A tyrosine on a helix, with lysines on one side and nonpolar side chains nearby, marks the site addressed here on the anti-sigma F factor antagonist of Bacillus subtilis. Mutants of an 82-residue minibinder were compared against this target. Every structure and every statement about binding below comes from computation rather than measurement.

Target sequence: SLGIDMNVKESVLCIRLTGELDHHTAETLKQKVTQSLEKDDIRHIVLNLEDLSFMDSSGLGVILGRYKQIKQIGGEMVVCAISPAVKRLFDMSGLFKIIRFEQSEQQALLTLGVAS

Starting binder: MTILERAAEGLLFLAEQFNPEGEAKAEEKDGKLYFEFKYIDDEGEEQIVRAVIDEKANVVEEKHAPGNYFAIILHAMLADVR

Predicted structure:
């Protein structure tokens, strides 16, 4: 199962995930983020994975697709607080070459110019 | 957009983000997408990723070094396209 908490702060869509991001749950996240980007005035995304216990290649796909969406409107995506297991998946894929990573949500917001 | 058009757009975009000095191309022919990405990695080695992708975004042929980083990205993006 996947818990998704989303809120907007100064045009940044802050997403906090809990549980598992896999082929069973990826579509739900994809739809919610896409809807928010269409409905709200969003410029950047912060994706907080602190409480994410599992991610597979379907989860990587959803993240990459949303990264493409935000980059196409001139924005940026920052991922933060990844576990060692998730970090290993990102290391193996070279995702650190593409997407910005920070240790905390506060640091992610600071890199986007948002006062916390 | 068709599945193959989304796959081509996504893969070309990610190749550009991954290594903007690399050379990526995608050609749709007879219901399949022929993708190729050539780049010089951080260790100075030439890498080539080739894939043939069907209309359901499944990889039916691929060629790259074992453990190639972009190949993992390729498969992940195709999962999102499906």
């Amino acid at each position: 199962s996947l818990g998704i908490d989303m809120n907007v702060k100064e045009s940044v869509l802050c997403i906090r995930l809990t549980g598992e991001l896999d082929h069973h749950t990826a579509e739900t996240l994809k739809q919610k983020v896409t809807q928010s980007l269409e409905k709200d005035d969003i410029r950047h995304i912060v994706l907080n994975l602190e409480d994410l216990s599992f991610m597979d290649s379907s989860g990587l796909g959803v993240i990459l697709g949303r990264y493409k969406q935000i980059k196409q409107i001139g924005g940026e995506m920052v991922v933060c607080a990844i576990s060692p297991a998730v970090k290993r998946l990102f290391d193996m894929s070279g995702l650190f070459k593409i997407i910005r990573f920070e240790q905390s949500e506060q640091q992610a917001l600071l890199t986007l110019g948002v006062a916390s | 957009m068709t599945i193959l058009e989304r796959a081509a757009e996504g893969l070309l975009f990610l190749a550009e983000q991954f290594n903007p000095e690399g050379e990526a191309k995608a050609e749709e022919k007879d219901g399949k997408l022929y993708f190729e990405f050539k780049y010089i990695d951080d260790e100075g080695e030439e890498q080539i990723v080739r894939a043939v992708i069907d209309e359901k975004a499944n990889v039916v042929e691929e060629k790259h070094a074992p453990g190639n980083y972009f190949a993992i990205i390729l498969h992940a993006m195709l999962a999102d396209v499906r």

In the starting model, the binder's first helix presented Glu9, Phe13, Leu14, Gln17 and Phe18 to that tyrosine, Tyr67, and the surrounding target residues Leu64, Lys68, Lys71, Lys97 and Ile98. Its second helix ran from target Met92 and Ser93, past Leu60, to Lys30 and Arg66, and its loop residue Asp42 paired with target Lys97. Each mutant was built on and compared with the best design so far, called the reference, which at first was the starting binder.

Introducing tyrosine in place of Phe13 and isoleucine in place of Gln17 greatly decreased the binder's predicted affinity. Phe13 had rested against target Tyr67, Lys68 and Lys71, whereas the tyrosine reached only Lys68. Ile17 kept the packing on target Tyr67 and Ile98 but not the hydrogen bond to Tyr67, and binder Phe18 left target Lys97 and Ile98. The effects of the swaps could not be separated.

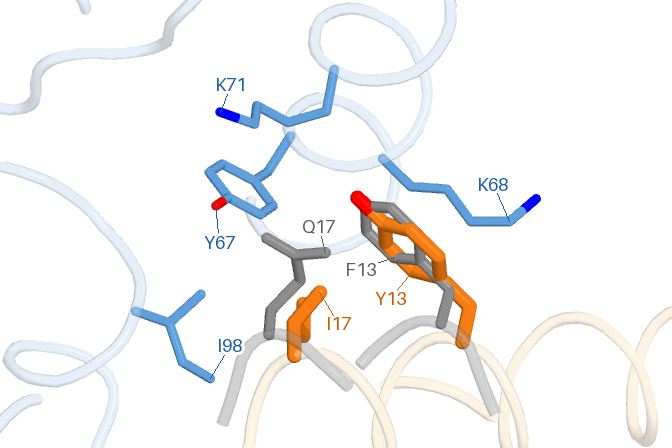
Tyrosine in place of Phe13 and isoleucine in place of Gln17, with old side chains gray, new ones orange and target Tyr67, Lys68, Lys71 and Ile98 blue. Each close-up shows one of several predicted models, with close polar atoms joined by dashes; the text counts only contacts that most of the models share.

The next mutant carried aspartate in place of Glu9 and glutamate in place of Gln17, and its computed affinity worsened sharply. The binder adopted a different pose, in which position 9 lost its salt bridge to target Lys68. Position 17 moved from target Tyr67 to form salt bridges with Lys30 and Arg66, suggesting that this basic patch had attracted the new carboxylate.

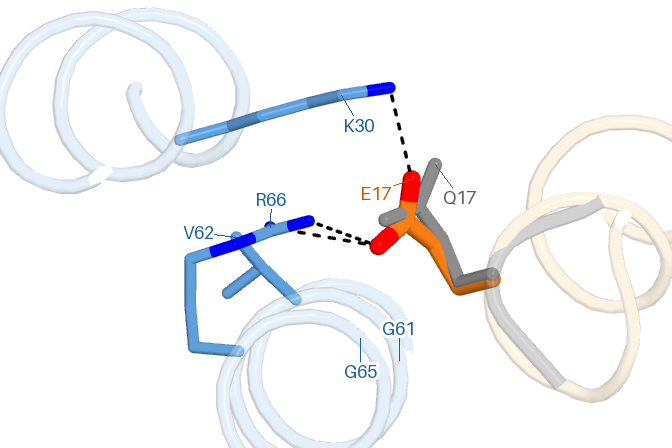
Glutamate in place of Gln17 near target Lys30, Gly61, Gly65 and Arg66, with the old binder laid onto the new pose.

When introduced into the second helix, glutamine in place of Asp80 severely impaired predicted binding. The aspartate had formed salt bridges with target Lys30 and Arg66, made a backbone hydrogen bond with Lys30 and lain against Gly61. With a neutral amide there, the binder could not be placed reliably, which suggested that polarity without negative charge was insufficient.

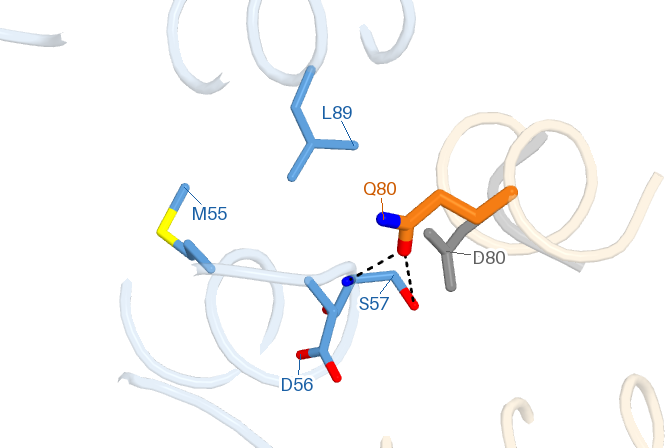
Glutamine in place of Asp80, with target Met55, Asp56, Ser57 and Leu89 and the old binder overlaid on the new pose.

The effect of glutamate in place of Phe13 was to reduce modelled binding far below the reference. No dependable pose emerged. The ring had covered target Tyr67 and the side chains of Lys68 and Lys71, and a carboxylate probably suited their hydrocarbon portions poorly despite the positive charges nearby.

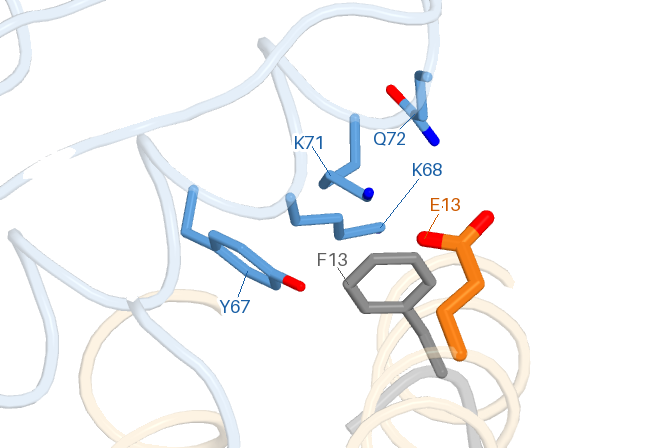
Glutamate in place of Phe13, with target Tyr67, Lys68, Lys71 and Gln72.

Binding was modelled for asparagine in place of Ala76, which hurt it badly. Either residue touched target Leu60 from the second helix, but the surroundings shifted: binder Met77 gained packing, while Leu14, Gln17 and Tyr69 lost target Leu64, Ile98 and Ser93, respectively. A larger, polar side chain may have been hard to accommodate against the leucine.

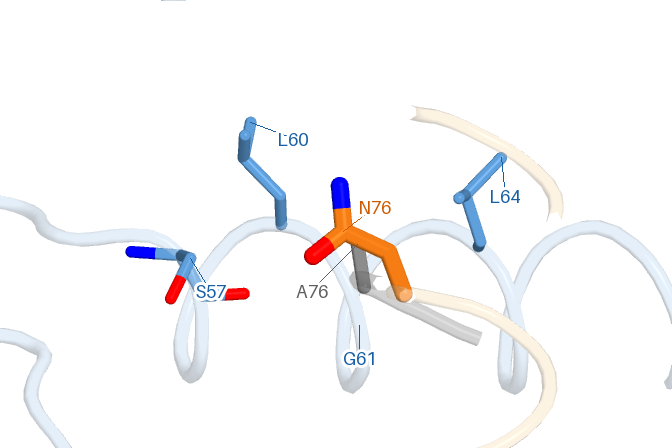
Asparagine in place of Ala76, with target Ser57, Leu60, Gly61 and Leu64.

The mutant with glutamine in place of Phe13, modelled with the target, appeared to be a much weaker binder. Its placement was uncertain, leaving no clear counterpart to the ring's packing around target Tyr67. Because glutamine is neutral, the loss of nonpolar surface explained this and the glutamate result better than charge alone.

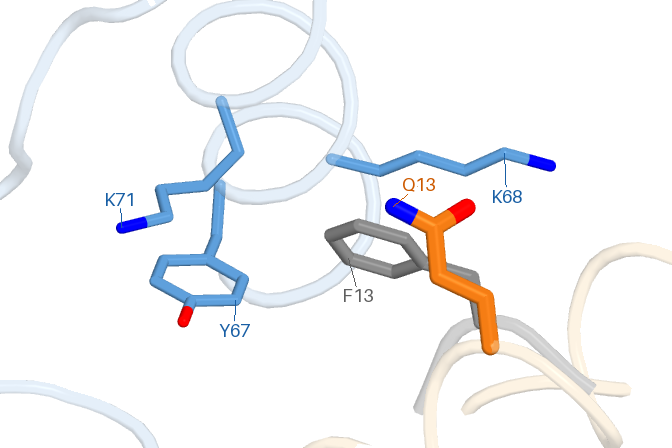
Glutamine in place of Phe13, with target Tyr67, Lys68 and Lys71.

Introducing tyrosine in place of Gln17 and phenylalanine in place of Ile73 strongly decreased predicted affinity. Ile73, on the second helix, had touched only target Ser93, while the phenylalanine also reached Leu60, Leu64, Leu95 and Ile98. Tyr17 added packing on target Lys71 but lacked the hydrogen bond to Tyr67, and binder Leu14 and Phe18 lost contacts. Together, the larger rings may have displaced existing packing.

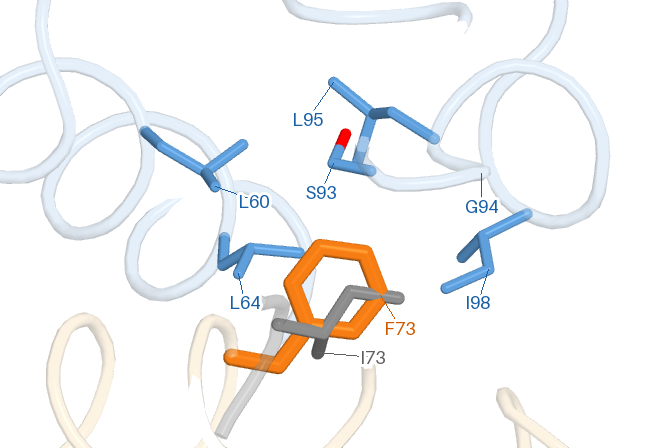
Phenylalanine in place of Ile73, with target Leu60, Leu64, Ser93, Leu95 and Ile98.

With valine in place of Asp80, computed affinity worsened greatly. Valine has no charge to pair with target Lys30 or Arg66 as the aspartate had, and the model gave no trustworthy arrangement of the complex.

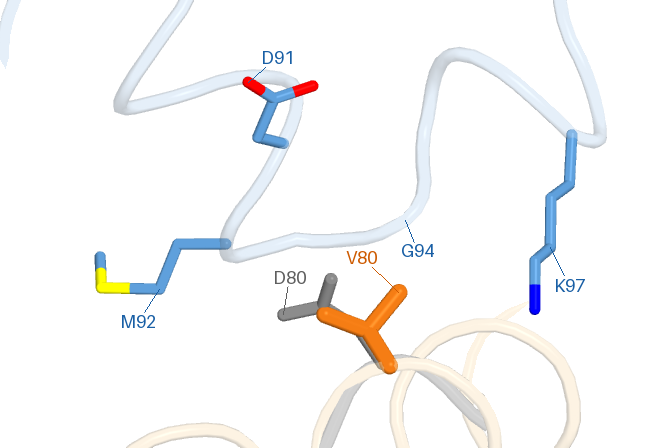
Valine in place of Asp80, with target Asp91, Met92, Gly94 and Lys97 and the old binder superposed on the new pose.

When introduced into a binder loop, glutamate in place of Ala65 had no appreciable effect on predicted binding. Neither residue made lasting contact with the target, which was consistent with the result, although binder Leu14 slipped off target Tyr67. The swap was not kept.

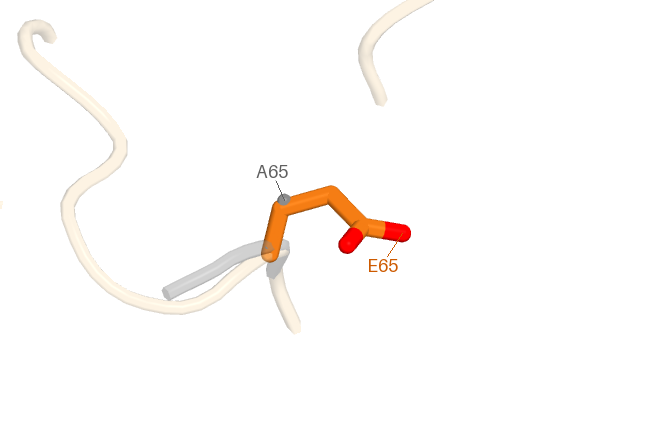
Glutamate in place of Ala65, with no target residue close enough to be drawn.

Relative to the reference, lysine in place of Asp80 reduced expected binding by a wide margin. The pose was again unresolved. In the original arrangement, the swap would have faced target Lys30 and Arg66 with a positive charge, presumably turning attraction into repulsion.

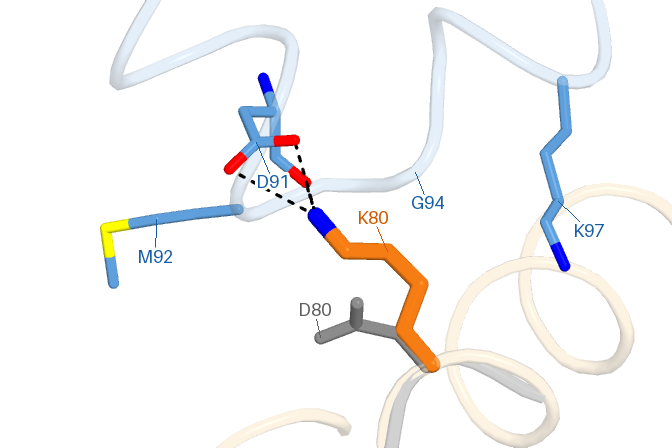
Lysine in place of Asp80, with target Asp91, Met92, Gly94 and Lys97 and the old binder laid onto the new pose.

Binding was computed for aspartate in place of Glu9 alone, which helped it. The shorter side chain on the first helix kept the salt bridge to target Lys68 but no longer packed against it. Its lower flexibility may have made the pairing less costly, though the contacts did not establish this. The result also implicated Glu17, alone or in combination, in the earlier change of pose. This mutant became the reference.

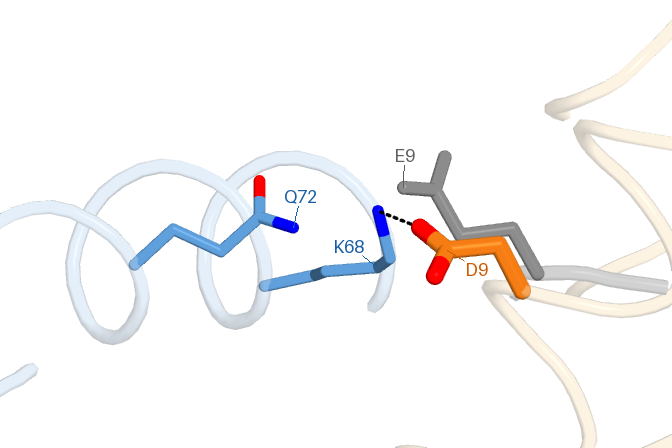
Aspartate in place of Glu9, with target Lys68 and Gln72.

The mutant with glutamate in place of Gln17 and phenylalanine in place of Asp80 seemed a far weaker binder in the model. It had no well-defined pose to compare with the former hydrogen bond to target Tyr67 or the salt bridges to Lys30 and Arg66. The result matched the other replacements of Asp80, but Glu17 could also have contributed.

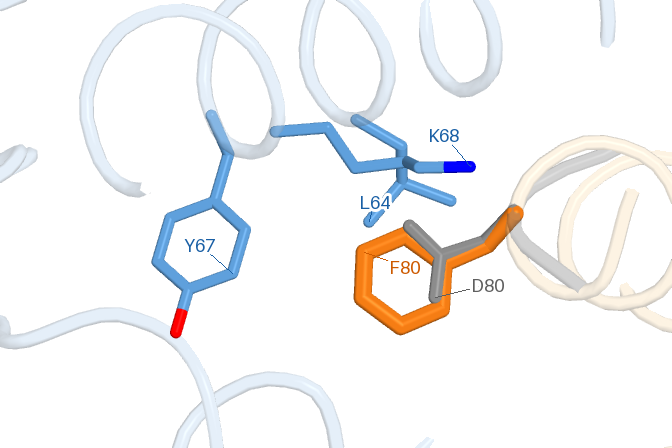
Phenylalanine in place of Asp80, with target Leu64, Tyr67 and Lys68 and the old binder overlaid on the new pose.

Introducing isoleucine in place of Ala76 decreased predicted affinity. The isoleucine reached target Leu64 as well as Leu60, and binder Ile73 and Met77 gained contacts. However, binder Gln17 stopped packing on target Tyr67 and Ile98, and binder Tyr69 left target Met92. Taken with the asparagine mutant, this suggested limited room at position 76, even for a nonpolar group.

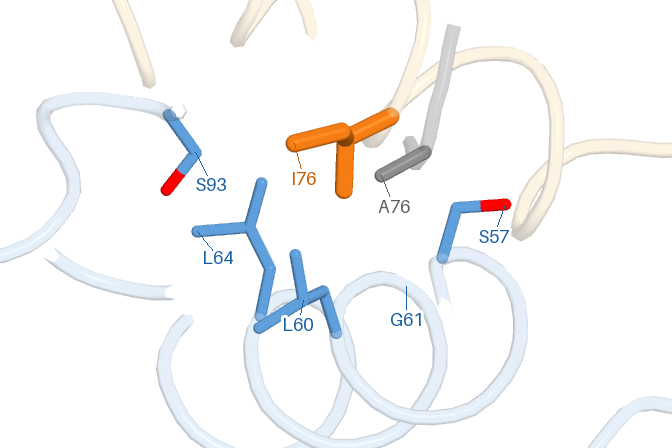
Isoleucine in place of Ala76, with target Ser57, Leu60, Gly61, Leu64 and Ser93.

With tryptophan in place of Ile73, computed affinity was roughly maintained. Where isoleucine had met only target Ser93, the indole spread over Leu64, Gly94, Leu95, Lys97 and Ile98 and hydrogen-bonded to the Ser93 backbone. Losses elsewhere, including the salt bridge from binder Asp42 to target Lys97, may have offset these gains. The reference was unchanged.

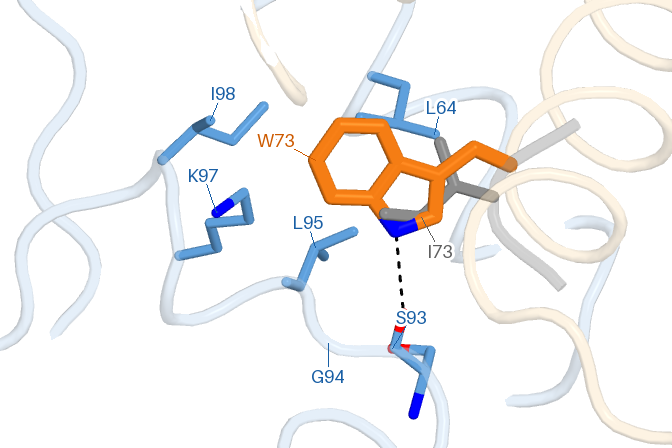
Tryptophan in place of Ile73, with target Leu64, Ser93, Gly94, Leu95, Lys97 and Ile98.

When introduced together into the first helix, glutamate in place of Arg6 and lysine in place of Gln17 slightly improved predicted binding. Position 6 had no persistent target contact before or after. Lys17 stayed on target Ile98 but lost Tyr67 and lay near the like charge of Lys71, while binder Asp80 traded its salt bridge with target Lys30 for packing. These contacts did not explain the gain, although Glu6 might have suited the basic site at longer range. Both swaps were carried forward.

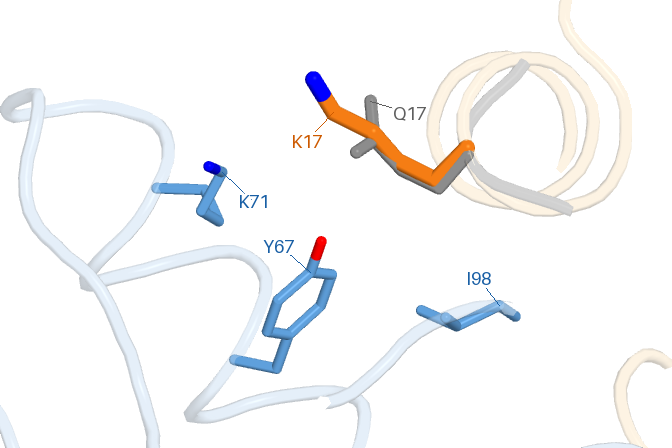
Lysine in place of Gln17, with target Tyr67, Lys71 and Ile98.

The effect of phenylalanine in place of Met77 was a small improvement in modelled binding. From the second helix, the methionine had only grazed target Gly61, Leu64, Gly65 and Lys68. The ring settled against Leu64, Gly65 and Lys68, plausibly filling the space above the glycine, and binder Ile73 also reached target Leu64. The swap was retained.

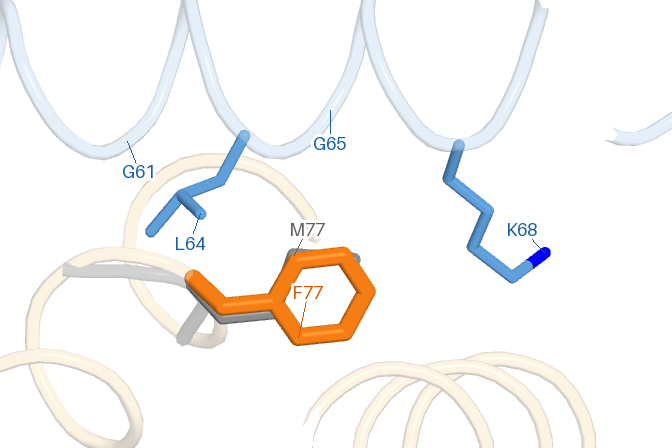
Phenylalanine in place of Met77, with target Gly61, Leu64, Gly65 and Lys68.

Binding was predicted for methionine in place of Phe13 with proline in place of Tyr69, which together helped it. Met13 gave up target Lys71 but preserved nonpolar packing on Tyr67 and Lys68. Pro69, near the start of the second helix where proline is often tolerated, kept target Ser93 and lost Met92. Binder Leu14 and Lys17 gained target Tyr67, and binder Phe18 gained target Gly94, so the smaller residues may have let the first helix sit closer. Neither swap could be credited alone, and both entered the reference.

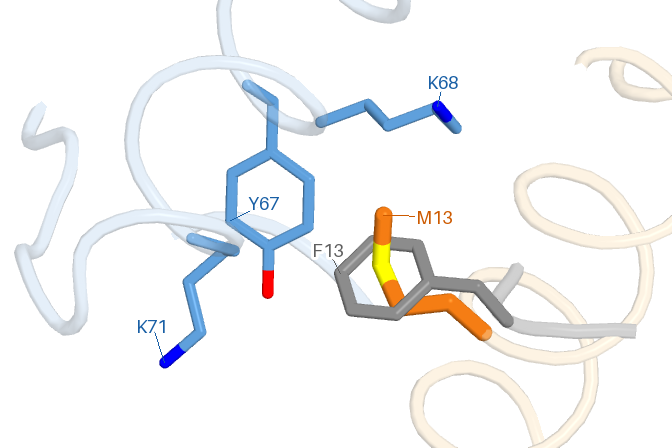
Methionine in place of Phe13, with target Tyr67, Lys68 and Lys71.

The mutant with isoleucine in place of Leu14 and threonine in place of Lys17, modelled in the complex, seemed no different as a binder. Ile14 matched the leucine's packing on target Leu64, Tyr67 and Ile98. Thr17 restored a hydrogen bond to target Tyr67 and removed the like charge near Lys71, but Thr17 and Met13 did not retain the binder's earlier packing from those positions on Tyr67. The changes may have cancelled, and neither swap was kept.

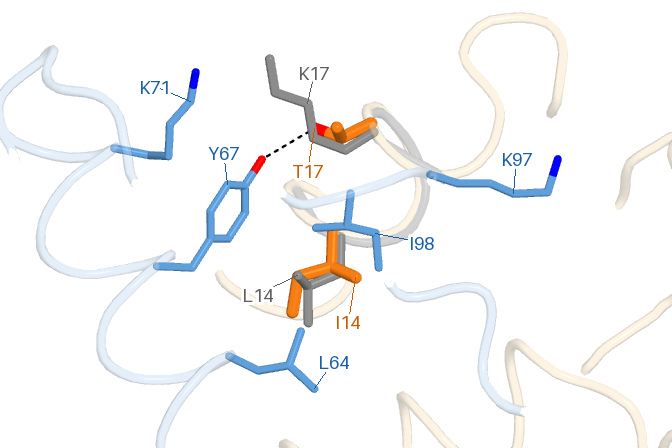
Isoleucine in place of Leu14 and threonine in place of Lys17, with target Leu64, Tyr67, Lys71, Lys97 and Ile98.

The best design of the series therefore carried Glu6, Asp9, Met13, Lys17, Pro69 and Phe77. Its predicted binding was far better than that of the starting binder, and its interface was modelled with confidence.

Final binder: MTILEEAADGLLMLAEKFNPEGEAKAEEKDGKLYFEFKYIDDEGEEQIVRAVIDEKANVVEEKHAPGNPFAIILHAFLADVR

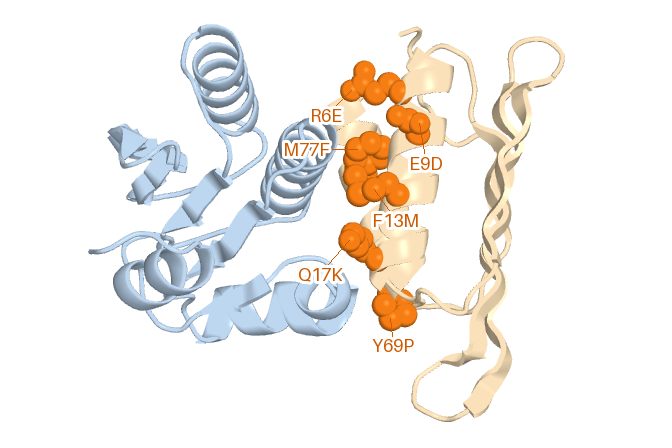
The whole final complex, with the target pale blue, the binder pale orange and the side chains that differ from the start as orange spheres.

Overall, the predictions favored a nonpolar binder face edged with acidic residues. The clearest requirement was aspartate at binder position 80, beside target Lys30 and Arg66, where amide, nonpolar and basic replacements all fared poorly. Aspartate was also preferred to glutamate at position 9, although in the final model it packed on target Lys68 and hydrogen-bonded to Gln72 without the salt bridge. Binder Asp42, never varied, paired with target Lys97.

Between these charges, the models favored phenylalanine or methionine at binder position 13 against target Tyr67 and Lys68, leucine or isoleucine at 14, a small alanine at 76 against target Leu60 and, slightly, phenylalanine at 77 over target Gly65. Binder Phe18, Pro69, Ile72 and Ile73 covered the target stretch from Met92 to Ile98. Position 17 accepted glutamine, lysine or threonine, and its hydrogen bond appeared dispensable. The predictions argued against glutamate or glutamine at 13, larger residues at 76 and, less certainly, glutamate at 17. Large rings at 73 added contacts without a predicted benefit, so extra packing was best judged alongside what it displaced.